# Reading an antibody interface on a bacterial helicase

The starting design is an antibody Fv modelled against a bacterial helicase, or possibly a single domain of one.

Target: MPKLNTFDVVIRTGARGPGAAPKWSINGFVVDFEQSKGGTGPGETFEGTANPGSFPHTLLIRGPESGAWDIEEARITYFTQGDQPYAVRLGAVTLDADADLNIWYERPQKVFDV

Starting design: VH: EVQLVESGGGLIQPGGSLRLSCAASGFTLSNYLMSWVRQAPGKGLEWVSVITQLSQISYADSVKGRFTISRDNSKNTLYLQMSSLRAEDTAVYYCARISFLRKSYWGQGTMVTVSS VL: DIQMTQSPFTLSASVGDRVTITCRASQSIYIYLNWYQQKPGKAPKLLIYAASKLQSGVPSRFSGSESGTDFTLTISSLQPEDFATYYCQQVLGLLFTFGQGTKVEIK

Co-folded model of the target and the binder:
């Protein structure tokens, strides 16, 4: 059962993007990225670090409050307790006020801690 | 305007096969979680299957091995291929855009009757 | 699988009554719960998402709350158009299960 201490994102925006830093969510709790650089405007790359320190059942990159966010590629690096870090690459997806992206489907659900 | 329109329902004999379609308009289907939900006459709602933006798929135990969810992004259409149909599969089948923490949208349903 | 136990199955009420419907999850689902209203021959209509957030266009007499694994839909003053069947749905993970439903009938 992995506890997620930290994850990093590197997200490349295509034609449409909100401009503002995105939010993320763990188990329904919406949070800002603690450290970030870049942006989510058209053609920009966003880099962010988050420190959930908890056991995810869902881990979401939240869609923007308005407009569209064309994600051309995302790289997520996970730092789980007791395991070596690992990374995944996600292909194109567009998010908006009604679409979030769950980035934890590749993790087995074992035990709830919250 | 988000719209979901199911089609392909009808009367079929046990053991038969049927493919349901759900035409989506007002949004790009591949950007959302898409689900099939069914309701037998006089009964409650039963979730059937989901496909995610990353093409991850899950099925209810009652339909595993018999039903296949898929989508054709060029036609903006969701499918449910049903095989080895049983009387217990008789239901109205709904196509739905259901999110974890966001709004949901439903079609009007298509009736599947499995009877001799 | 996460099981949702909904109660009551049937509820008789008069216009103006306060109505409370409960769903209990077999394990923690945090706030991953929707409430739906369904009238005969119609698709379900979303009322509440994320346990307590009101869907656009839904009257403010509807509210949702949660405590641990218990979730409550409340109608503060029942109206004639509220006689319907109500379902909860958990949306944690990829296994979206529904409660059995609560039919609210005219007393």
């Amino acid at each position: 059962m992995p506890k997620l201490n930290t994850f990093d994102v590197v997200i490349r925006t295509g034609a449409r993007g909100p401009g503002a830093a995105p939010k993320w969510s763990i188990n329904g709790f919406v949070v800002d990225f603690e450290q970030s650089k870049g942006g989510t405007g058209p053609g920009e790359t966003f880099e962010g670090t988050a420190n959930p320190g908890s056991f995810p059942h869902t881990l979401l990159i939240r869609g923007p409050e308005s407009g569209a966010w064309d994600i051309e590629e995302a790289r997520i690096t996970y730092f789980t307790q007791g395991d070596q870090p690992y990374a995944v690459r996600l292909g194109a997806v567009t998010l908006d006020a009604d679409a979030d992206l769950n980035i934890w489907y590749e993790r087995p659900q074992k035990v709830f801690d919250v | 305007e988000v719209q979901l329109v199911e089609s392909g329902g009808g009367l079929i004999q046990p053991g038969g096969s049927l493919r349901l379609s759900c035409a989506a308009s007002g949004f790009t289907l591949s950007n959302y979680l898409m689900s099939w939900v069914r309701q037998a006459p006089g009964k409650g709602l039963e979730w059937v299957s989901v496909i995610t933006q990353l093409s991850q798929i899950s099925y209810a135990d009652s339909v595993k091995g018999r039903f296949t969810i898929s989508r054709d992004n060029s036609k903006n259409t969701l499918y449910l291929q049903m095989s080895s149909l049983r009387a217990e599969d008789t239901a109205v089948y709904y196509c739905a855009r259901i999110s974890f923490l966001r709004k949901s949208y439903w079609g009007q349903g298509t009736m599947v009757t499995v009877s001799s | 699988d996460i099981q949702m136990t909904q109660s009551p199955f049937t509820l008789s009420a008069s216009v103006g009554d306060r109505v409370t419907i409960t769903c209990r999850a077999s394990q923690s689902i945090y706030i991953y719960l929707n409430w739906y209203q369904q009238k005969p021959g119609k698709a379900p209509k979303l009322l509440i998402y994320a346990a307590s957030k009101l869907q656009s266009g839904v009257p403010s007499r509807f509210s949702g709350s949660e405590s641990g694994t218990d979730f409550t839909l409340t109608i503060s003053s029942l109206q004639p158009e509220d006689f319907a069947t109500y379902y909860c749905q958990q949306v944690l993970g990829l296994l979206f299960t529904f409660g059995q439903g609560t039919k609210v009938e005219i007393k």

Numbering runs sequentially along each chain. Antibody residues and mutations are marked VH or VL, and unmarked residues belong to the target. All structures and binding changes here are computational predictions, not observations.

The Fv lies across several target strands and their adjoining loops. CDR-H1 and CDR-H3 meet an acidic stretch containing D96, D98 and D100, while CDR-H2 reaches from L90 and V93 to the helical residues Y105 and E106. CDR-L1 covers N27, G28, H57 and T58.

## Trial 1

VH F100M replaces a ring resting against N102 and Y105. VL Y32R replaces a tyrosine that lies over N27, G28 and T58, hydrogen-bonding to T58 and the G28 backbone.

The pair is predicted to be strongly unfavorable for binding, and the model cannot place the variant reliably. Flexible chains may be poor substitutes for flat rings here, though either mutation could be responsible.

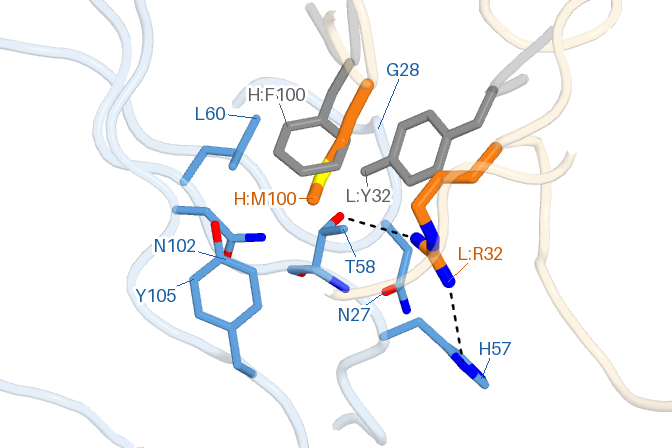
VL Y32R and VH F100M near N27, G28, T58, N102 and Y105, with old side chains gray, new ones orange and target residues blue. Only one of the repeated predictions is pictured each time, with dashes for its possible hydrogen bonds; the text counts only contacts that most of the models share.

## Trial 2

VL Y30N and VL Y32N alter the CDR-L1 tyrosines. The first touches N27 and hydrogen-bonds to H57, and the second covers N27, G28 and T58.

The predicted change in binding is a large decrease, with no dependable pose. Asparagine can still form hydrogen bonds, so the lost reach and ring surface are plausible causes.

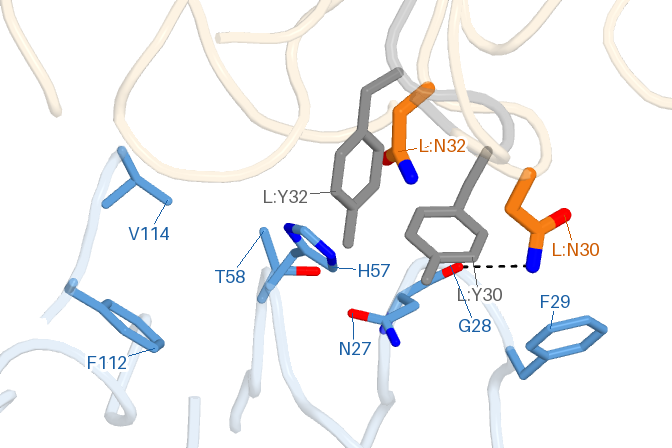
VL Y30N and VL Y32N near N27, G28, H57 and T58.

## Trial 3

VH F100W enlarges the ring beside N102 and Y105, and VL L92I reshapes the side chain touching H57.

Introduce both and you get a large predicted improvement in binding, so both are carried forward. The tryptophan contacts T58, L60 and N102, while the isoleucine stays against H57. CDR-H2 also adjusts: VH T52 and the VH Q53 backbone hydrogen-bond to E106, VH Q56 stops doing so, and VH L54 gains G91. The broader ring may cover the strands better, but its share of the gain is not isolated.

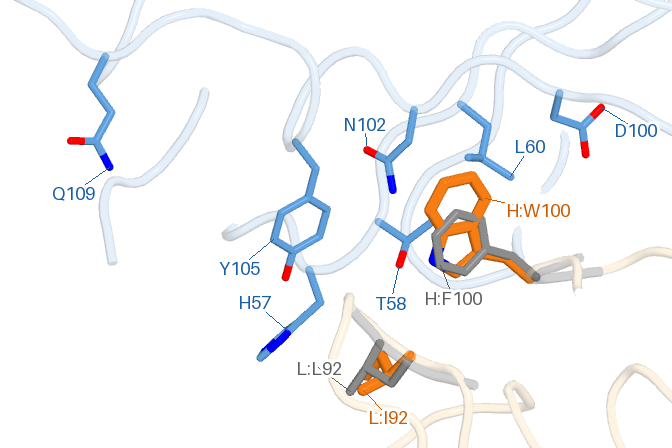
VH F100W and VL L92I near H57, T58, L60, N102 and Y105.

## Trial 4

VH Y32D replaces a tyrosine that hydrogen-bonds to D96 and lies against D98 and A99. VH T52K replaces the threonine bonded to E106.

The model suggests that binding becomes much looser than in the best design so far, and it finds no convincing placement. Aspartate would face like charges, and lysine may be too long for the threonine's spot despite complementing E106.

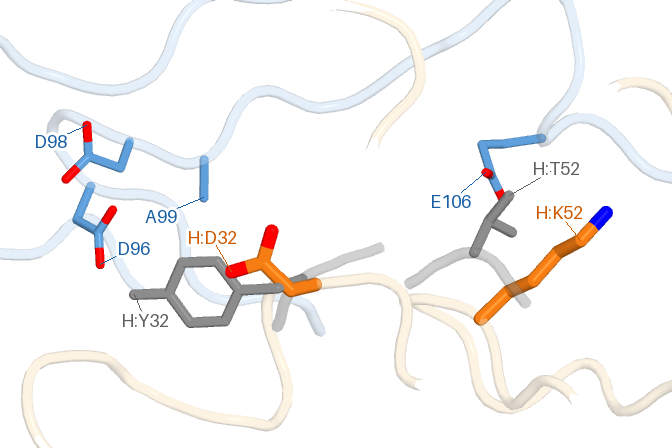
VH Y32D and VH T52K near D96, D98, A99 and E106.

## Trial 5

VH R102V removes an arginine that forms a salt bridge with D100 and hydrogen-bonds to the G63 and A97 backbones. VL Y32H changes the ring over N27, G28 and T58.

This combination is computed to be highly unfavorable for binding. The Fv adopts a different pose, with the valine against Q35 and K37 and the histidine at D8 and F79. Valine can reproduce none of the arginine's polar bonds, which may help explain the move.

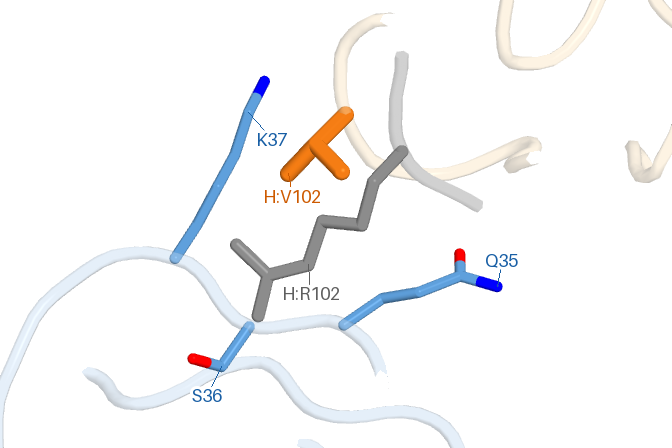
VH R102V near Q35, S36 and K37, with the earlier binder overlaid on the variant's pose.

## Trial 6

VH Y32V removes the ring at D96, and VH L54K replaces a leucine touching L90, G91 and E106. VH W100M and VL I92L change the residues against the L60 patch and H57, respectively.

Predicted binding falls sharply, and no trustworthy pose emerges. Losing aromatic surface and putting a charge beside nonpolar L90 could both hurt, but these effects cannot be separated.

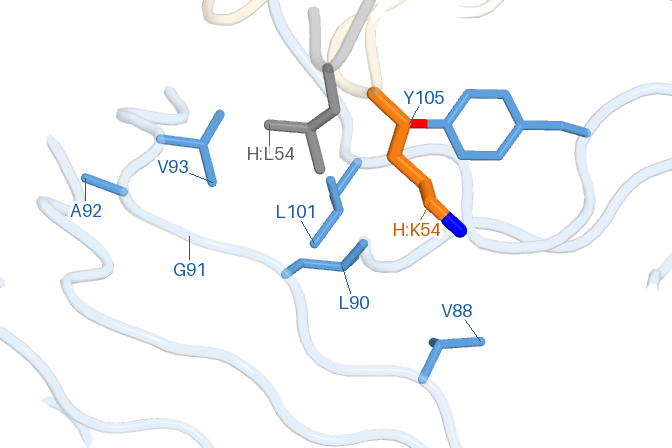
VH L54K near L90, G91, V93 and L101.

## Trial 7

VH N31F replaces an asparagine hydrogen-bonded to the T94 backbone. VH R97Y replaces an arginine paired with D98.

Make these mutations and the model predicts a steep decline in binding, leaving the Fv's position uncertain. Phenylalanine's side chain cannot hydrogen-bond and tyrosine lacks the positive charge, so lost polar pairing is a reasonable explanation.

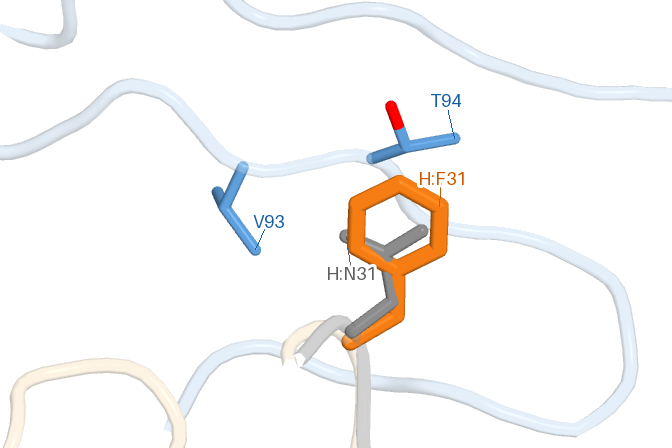
VH N31F near V93 and T94, overlaid on the earlier design's pose.

## Trial 8

VH K103R replaces a lysine that only grazes D98. VL Y30F, VL I31N and VL Y32F alter the residues touching N27, G28 and the N27/G28/T58 patch, respectively.

The modelled complex suggests tighter binding, and all four mutations are kept. The arginine forms a salt bridge with D98, and VH R102 gains one with E65. VL F30 contacts N27 and H57, VL F32 retains its patch without hydrogen bonds, and VL N31 makes little contact. Better charge pairing may drive the gain, and the CDR-L1 hydroxyls appear dispensable in this combination.

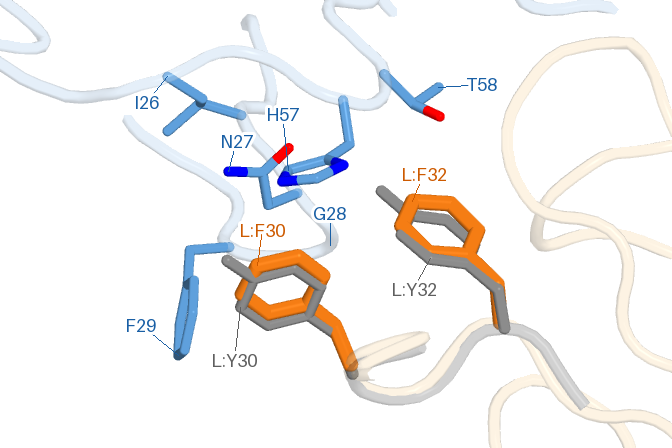
VL Y32F and VL Y30F near N27, G28, H57 and T58.

## Trial 9

VH N31Y and VH Q56I change the residues at T94 and Y105. VH W100R replaces the ring against T58, L60 and N102, and VH R102H replaces the arginine bridging E65 and D100.

The set is predicted to be very unfavorable for binding. The tyrosine trades the T94 backbone bond for one to R16, while the isoleucine and new arginine only brush the target. Histidine hydrogen-bonds to A97 and D100 but makes neither salt bridge. Weakened CDR-H3 contacts are a likely contributor.

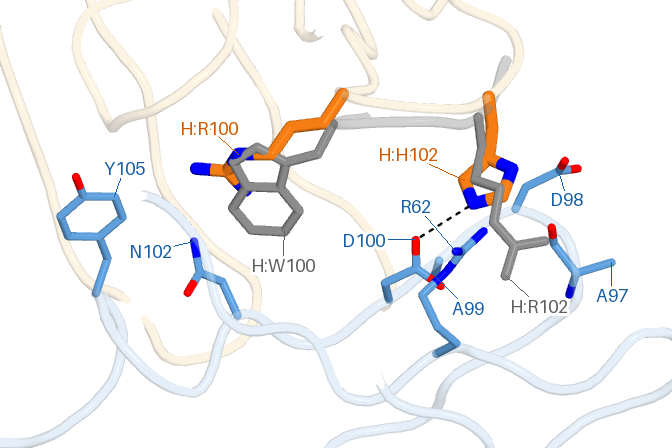
VH R102H and VH W100R near R62, A97, D98, D100 and N102.

## Trial 10

VH Y32G removes the side chain at D96, and VH Q53F replaces a glutamine touching V93 and bonded to the D100 backbone. VL F30P changes the ring at N27 and H57, and VL N31D changes a residue skimming N27 and G28.

The computed result is a large decrease in binding, without a credible pose. Glycine and proline give up aromatic surface and may also disturb their loops.

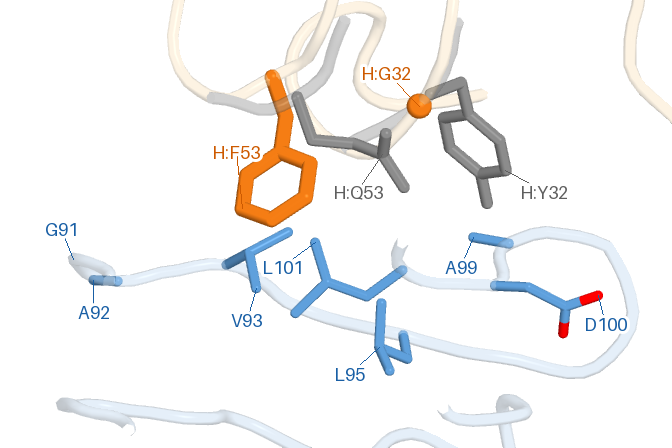
VH Q53F and VH Y32G near V93, A99 and D100, overlaid on the earlier design's pose.

## Trial 11

VH Q56V shortens a side chain resting against Y105. VL V91T changes a residue with no consistent target contact.

Together they bring a predicted improvement in binding, and both are carried forward. The valine touches E106, while the threonine still makes no lasting contact. VH Y105 gains a hydrogen bond to D98, and VH W100 loses touch with T58. A small resettling of the interface may be responsible, but the contacts give no clear explanation.

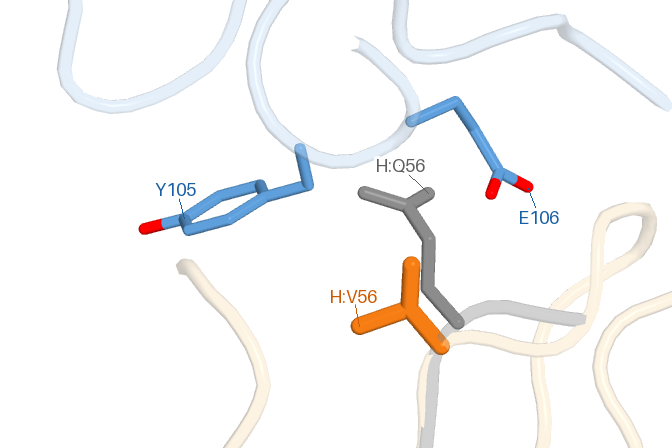
VH Q56V near Y105 and E106.

## Trial 12

VH Y32F removes the hydroxyl from the tyrosine bonded to D96. VL F32K replaces the ring over N27, G28 and T58.

The model suggests greatly loosened binding and cannot settle on a pose. The D96 bond may matter, but lysine's poor match to the ring's patch could also account for the result.

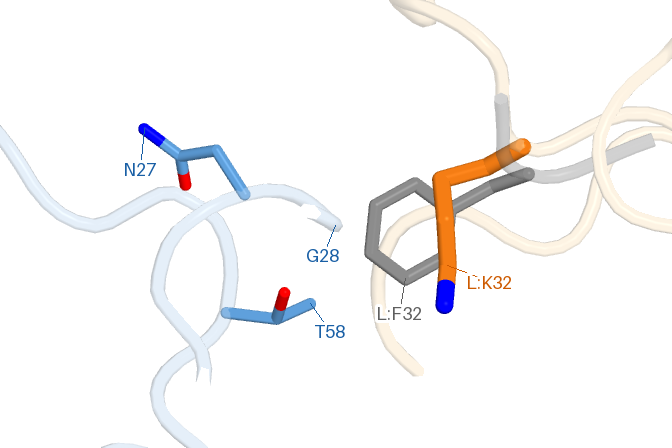
VL F32K near N27, G28 and T58, overlaid on the earlier design's pose.

## Trial 13

VH R102G and VH R103N replace the arginines paired with E65, D100 and D98. VL F30I changes the ring against N27, F29 and H57, and VL F32Y restores the starting tyrosine beside G28.

These mutations are predicted to be strongly unfavorable for binding. The pose shifts, and none of the new residues holds a consistent contact. Since VL Y32 sat well in earlier designs, the missing arginines or VL F30 ring are likelier causes.

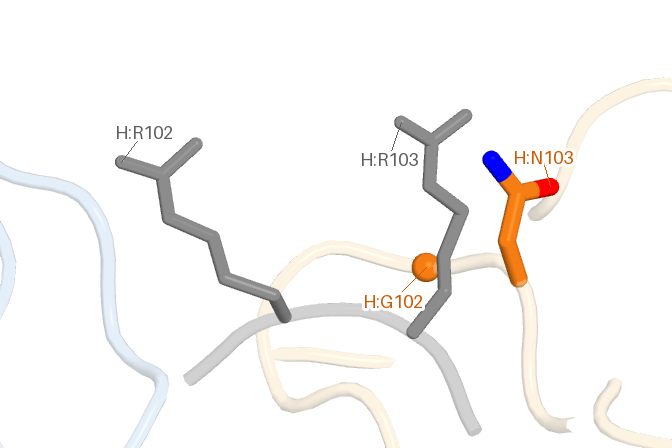
VH R102G and VH R103N, with the earlier binder overlaid on the variant's pose.

## Trial 14

VH Y32W enlarges the ring at D96, D98 and A99. VL F30L replaces the ring at N27, F29 and H57.

Predicted binding drops steeply, and the placement is unreliable. Tryptophan may be unable to copy tyrosine's bond geometry, and leucine offers less flat surface.

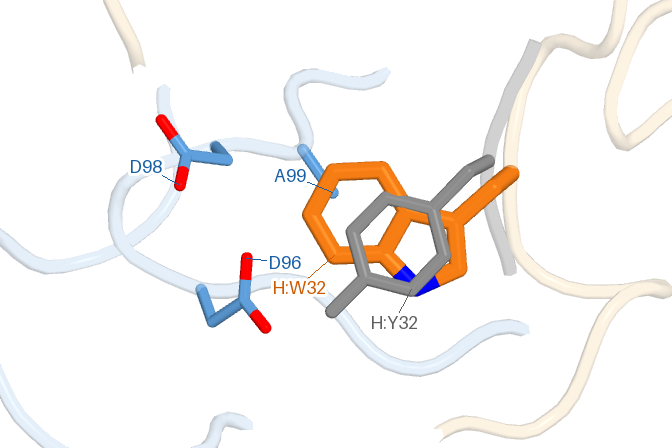
VH Y32W near D96, D98 and A99, overlaid on the earlier design's pose.

## Trial 15

VH Y32K and VL F30S change the same positions, facing D96 and the N27/F29/H57 patch.

Introduce this pair and you get a predicted decline in binding, though a milder one than in the previous trial. Lysine forms a salt bridge with D96 and touches A99, while serine hydrogen-bonds to the N27 backbone. These polar bonds may partly compensate for the lost rings.

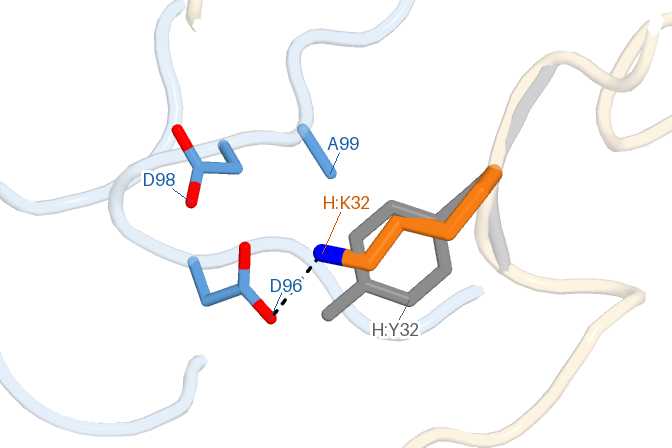
VH Y32K near D96, D98 and A99.

## Trial 16

VL I92V trims the side chain against H57. VL G93E adds a charge at a position that just brushes T58 and Y105.

The modelled complex suggests essentially unchanged binding, so neither mutation is adopted. The valine only grazes H57 and T58, and the glutamate has no lasting contact. VH Y105 loses its bond to D98, while CDR-H2 gains contact with L101 and Y105. These changes may roughly cancel.

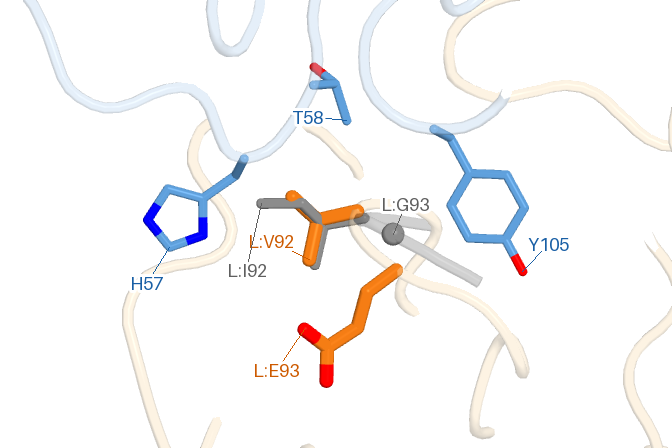
VL I92V and VL G93E near H57, T58 and Y105.

## Trial 17

VL F30I replaces the ring against N27, F29 and H57. VL L94F enlarges the side chain touching Y105.

The pair is computed to be very unfavorable for binding. Isoleucine keeps N27 and H57 but loses F29, and the new phenylalanine still touches Y105. Such modest contact changes do not explain so large a decline.

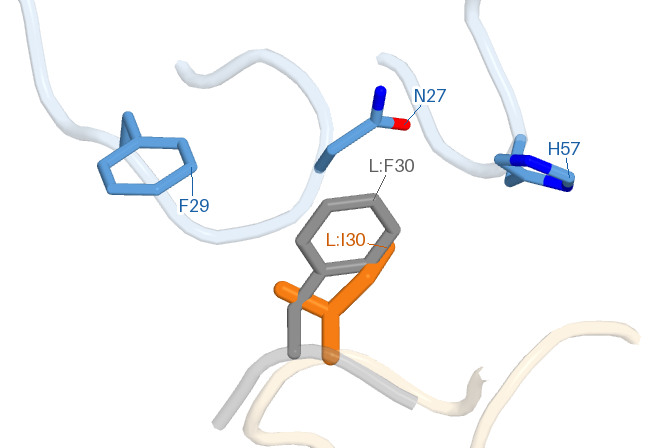
VL F30I near N27, F29 and H57.

## Trial 18

VH N31R replaces the asparagine bonded to T94, VH W100P the ring at L60 and N102, and VH R103N the arginine paired with D98. VL N31G removes a side chain skimming N27 and G28.

The predicted change in binding is a large decrease. VH R31 loses the backbone bond and approaches the like-charged R16. VH P100 and VH N103 only graze D100 and D98, respectively, and VL G31 has no steady contact. Repulsion, lost packing and a missing salt bridge probably combine.

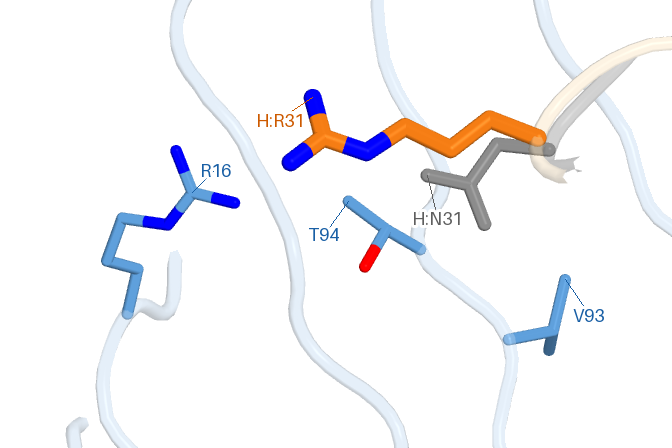
VH N31R near R16, V93 and T94.

## The final design and what the target wants

The best design overall comes from trial 11. It carries VH Q56V, F100W and K103R, with VL Y30F, I31N, Y32F, V91T and L92I. Its interface is confidently modelled, and it is predicted to bind far better than the starting design.

Final design: VH: EVQLVESGGGLIQPGGSLRLSCAASGFTLSNYLMSWVRQAPGKGLEWVSVITQLSVISYADSVKGRFTISRDNSKNTLYLQMSSLRAEDTAVYYCARISWLRRSYWGQGTMVTVSS VL: DIQMTQSPFTLSASVGDRVTITCRASQSIFNFLNWYQQKPGKAPKLLIYAASKLQSGVPSRFSGSESGTDFTLTISSLQPEDFATYYCQQTIGLLFTFGQGTKVEIK

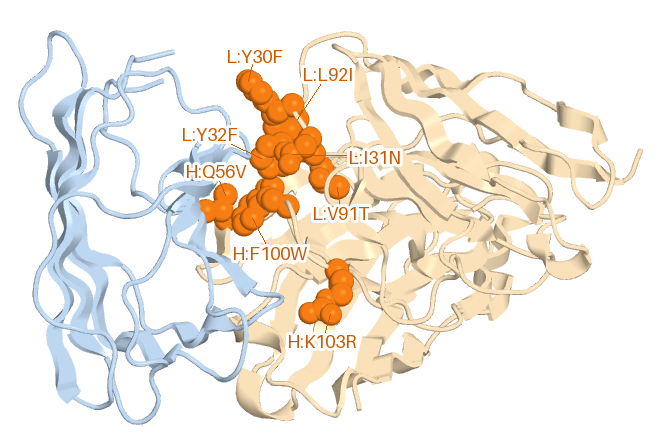
The whole final complex, with the target pale blue, the binder pale orange and side chains that differ from the start shown as orange spheres.

Every trial combined mutations, so preferences at individual positions remain inferences. The predictions favor arginines at VH 97, 102 and 103 to pair with D98, D100 and E65, even though VH R102 lies near R62. Nearby, they favor tyrosine at VH 32, which supplies both a ring and a bond to D96, and asparagine at VH 31 for the T94 backbone.

On the less charged surface, they favor aromatic coverage: tryptophan at VH 100 against L60 and N102, and phenylalanines at VL 30 and 32 over N27, G28, F29, H57 and T58. Aliphatic residues at VH 54, VH 56, VL 92 and VL 94 complete the edges, while VH T52 and VH Q53 hydrogen-bond to E106 and the D100 backbone. VL 92 and 93 appear to allow some variation.

The predictions argue against replacing the interface rings with small or flexible side chains, removing the CDR-H3 arginines, or placing a negative charge near D96 or a positive one near R16.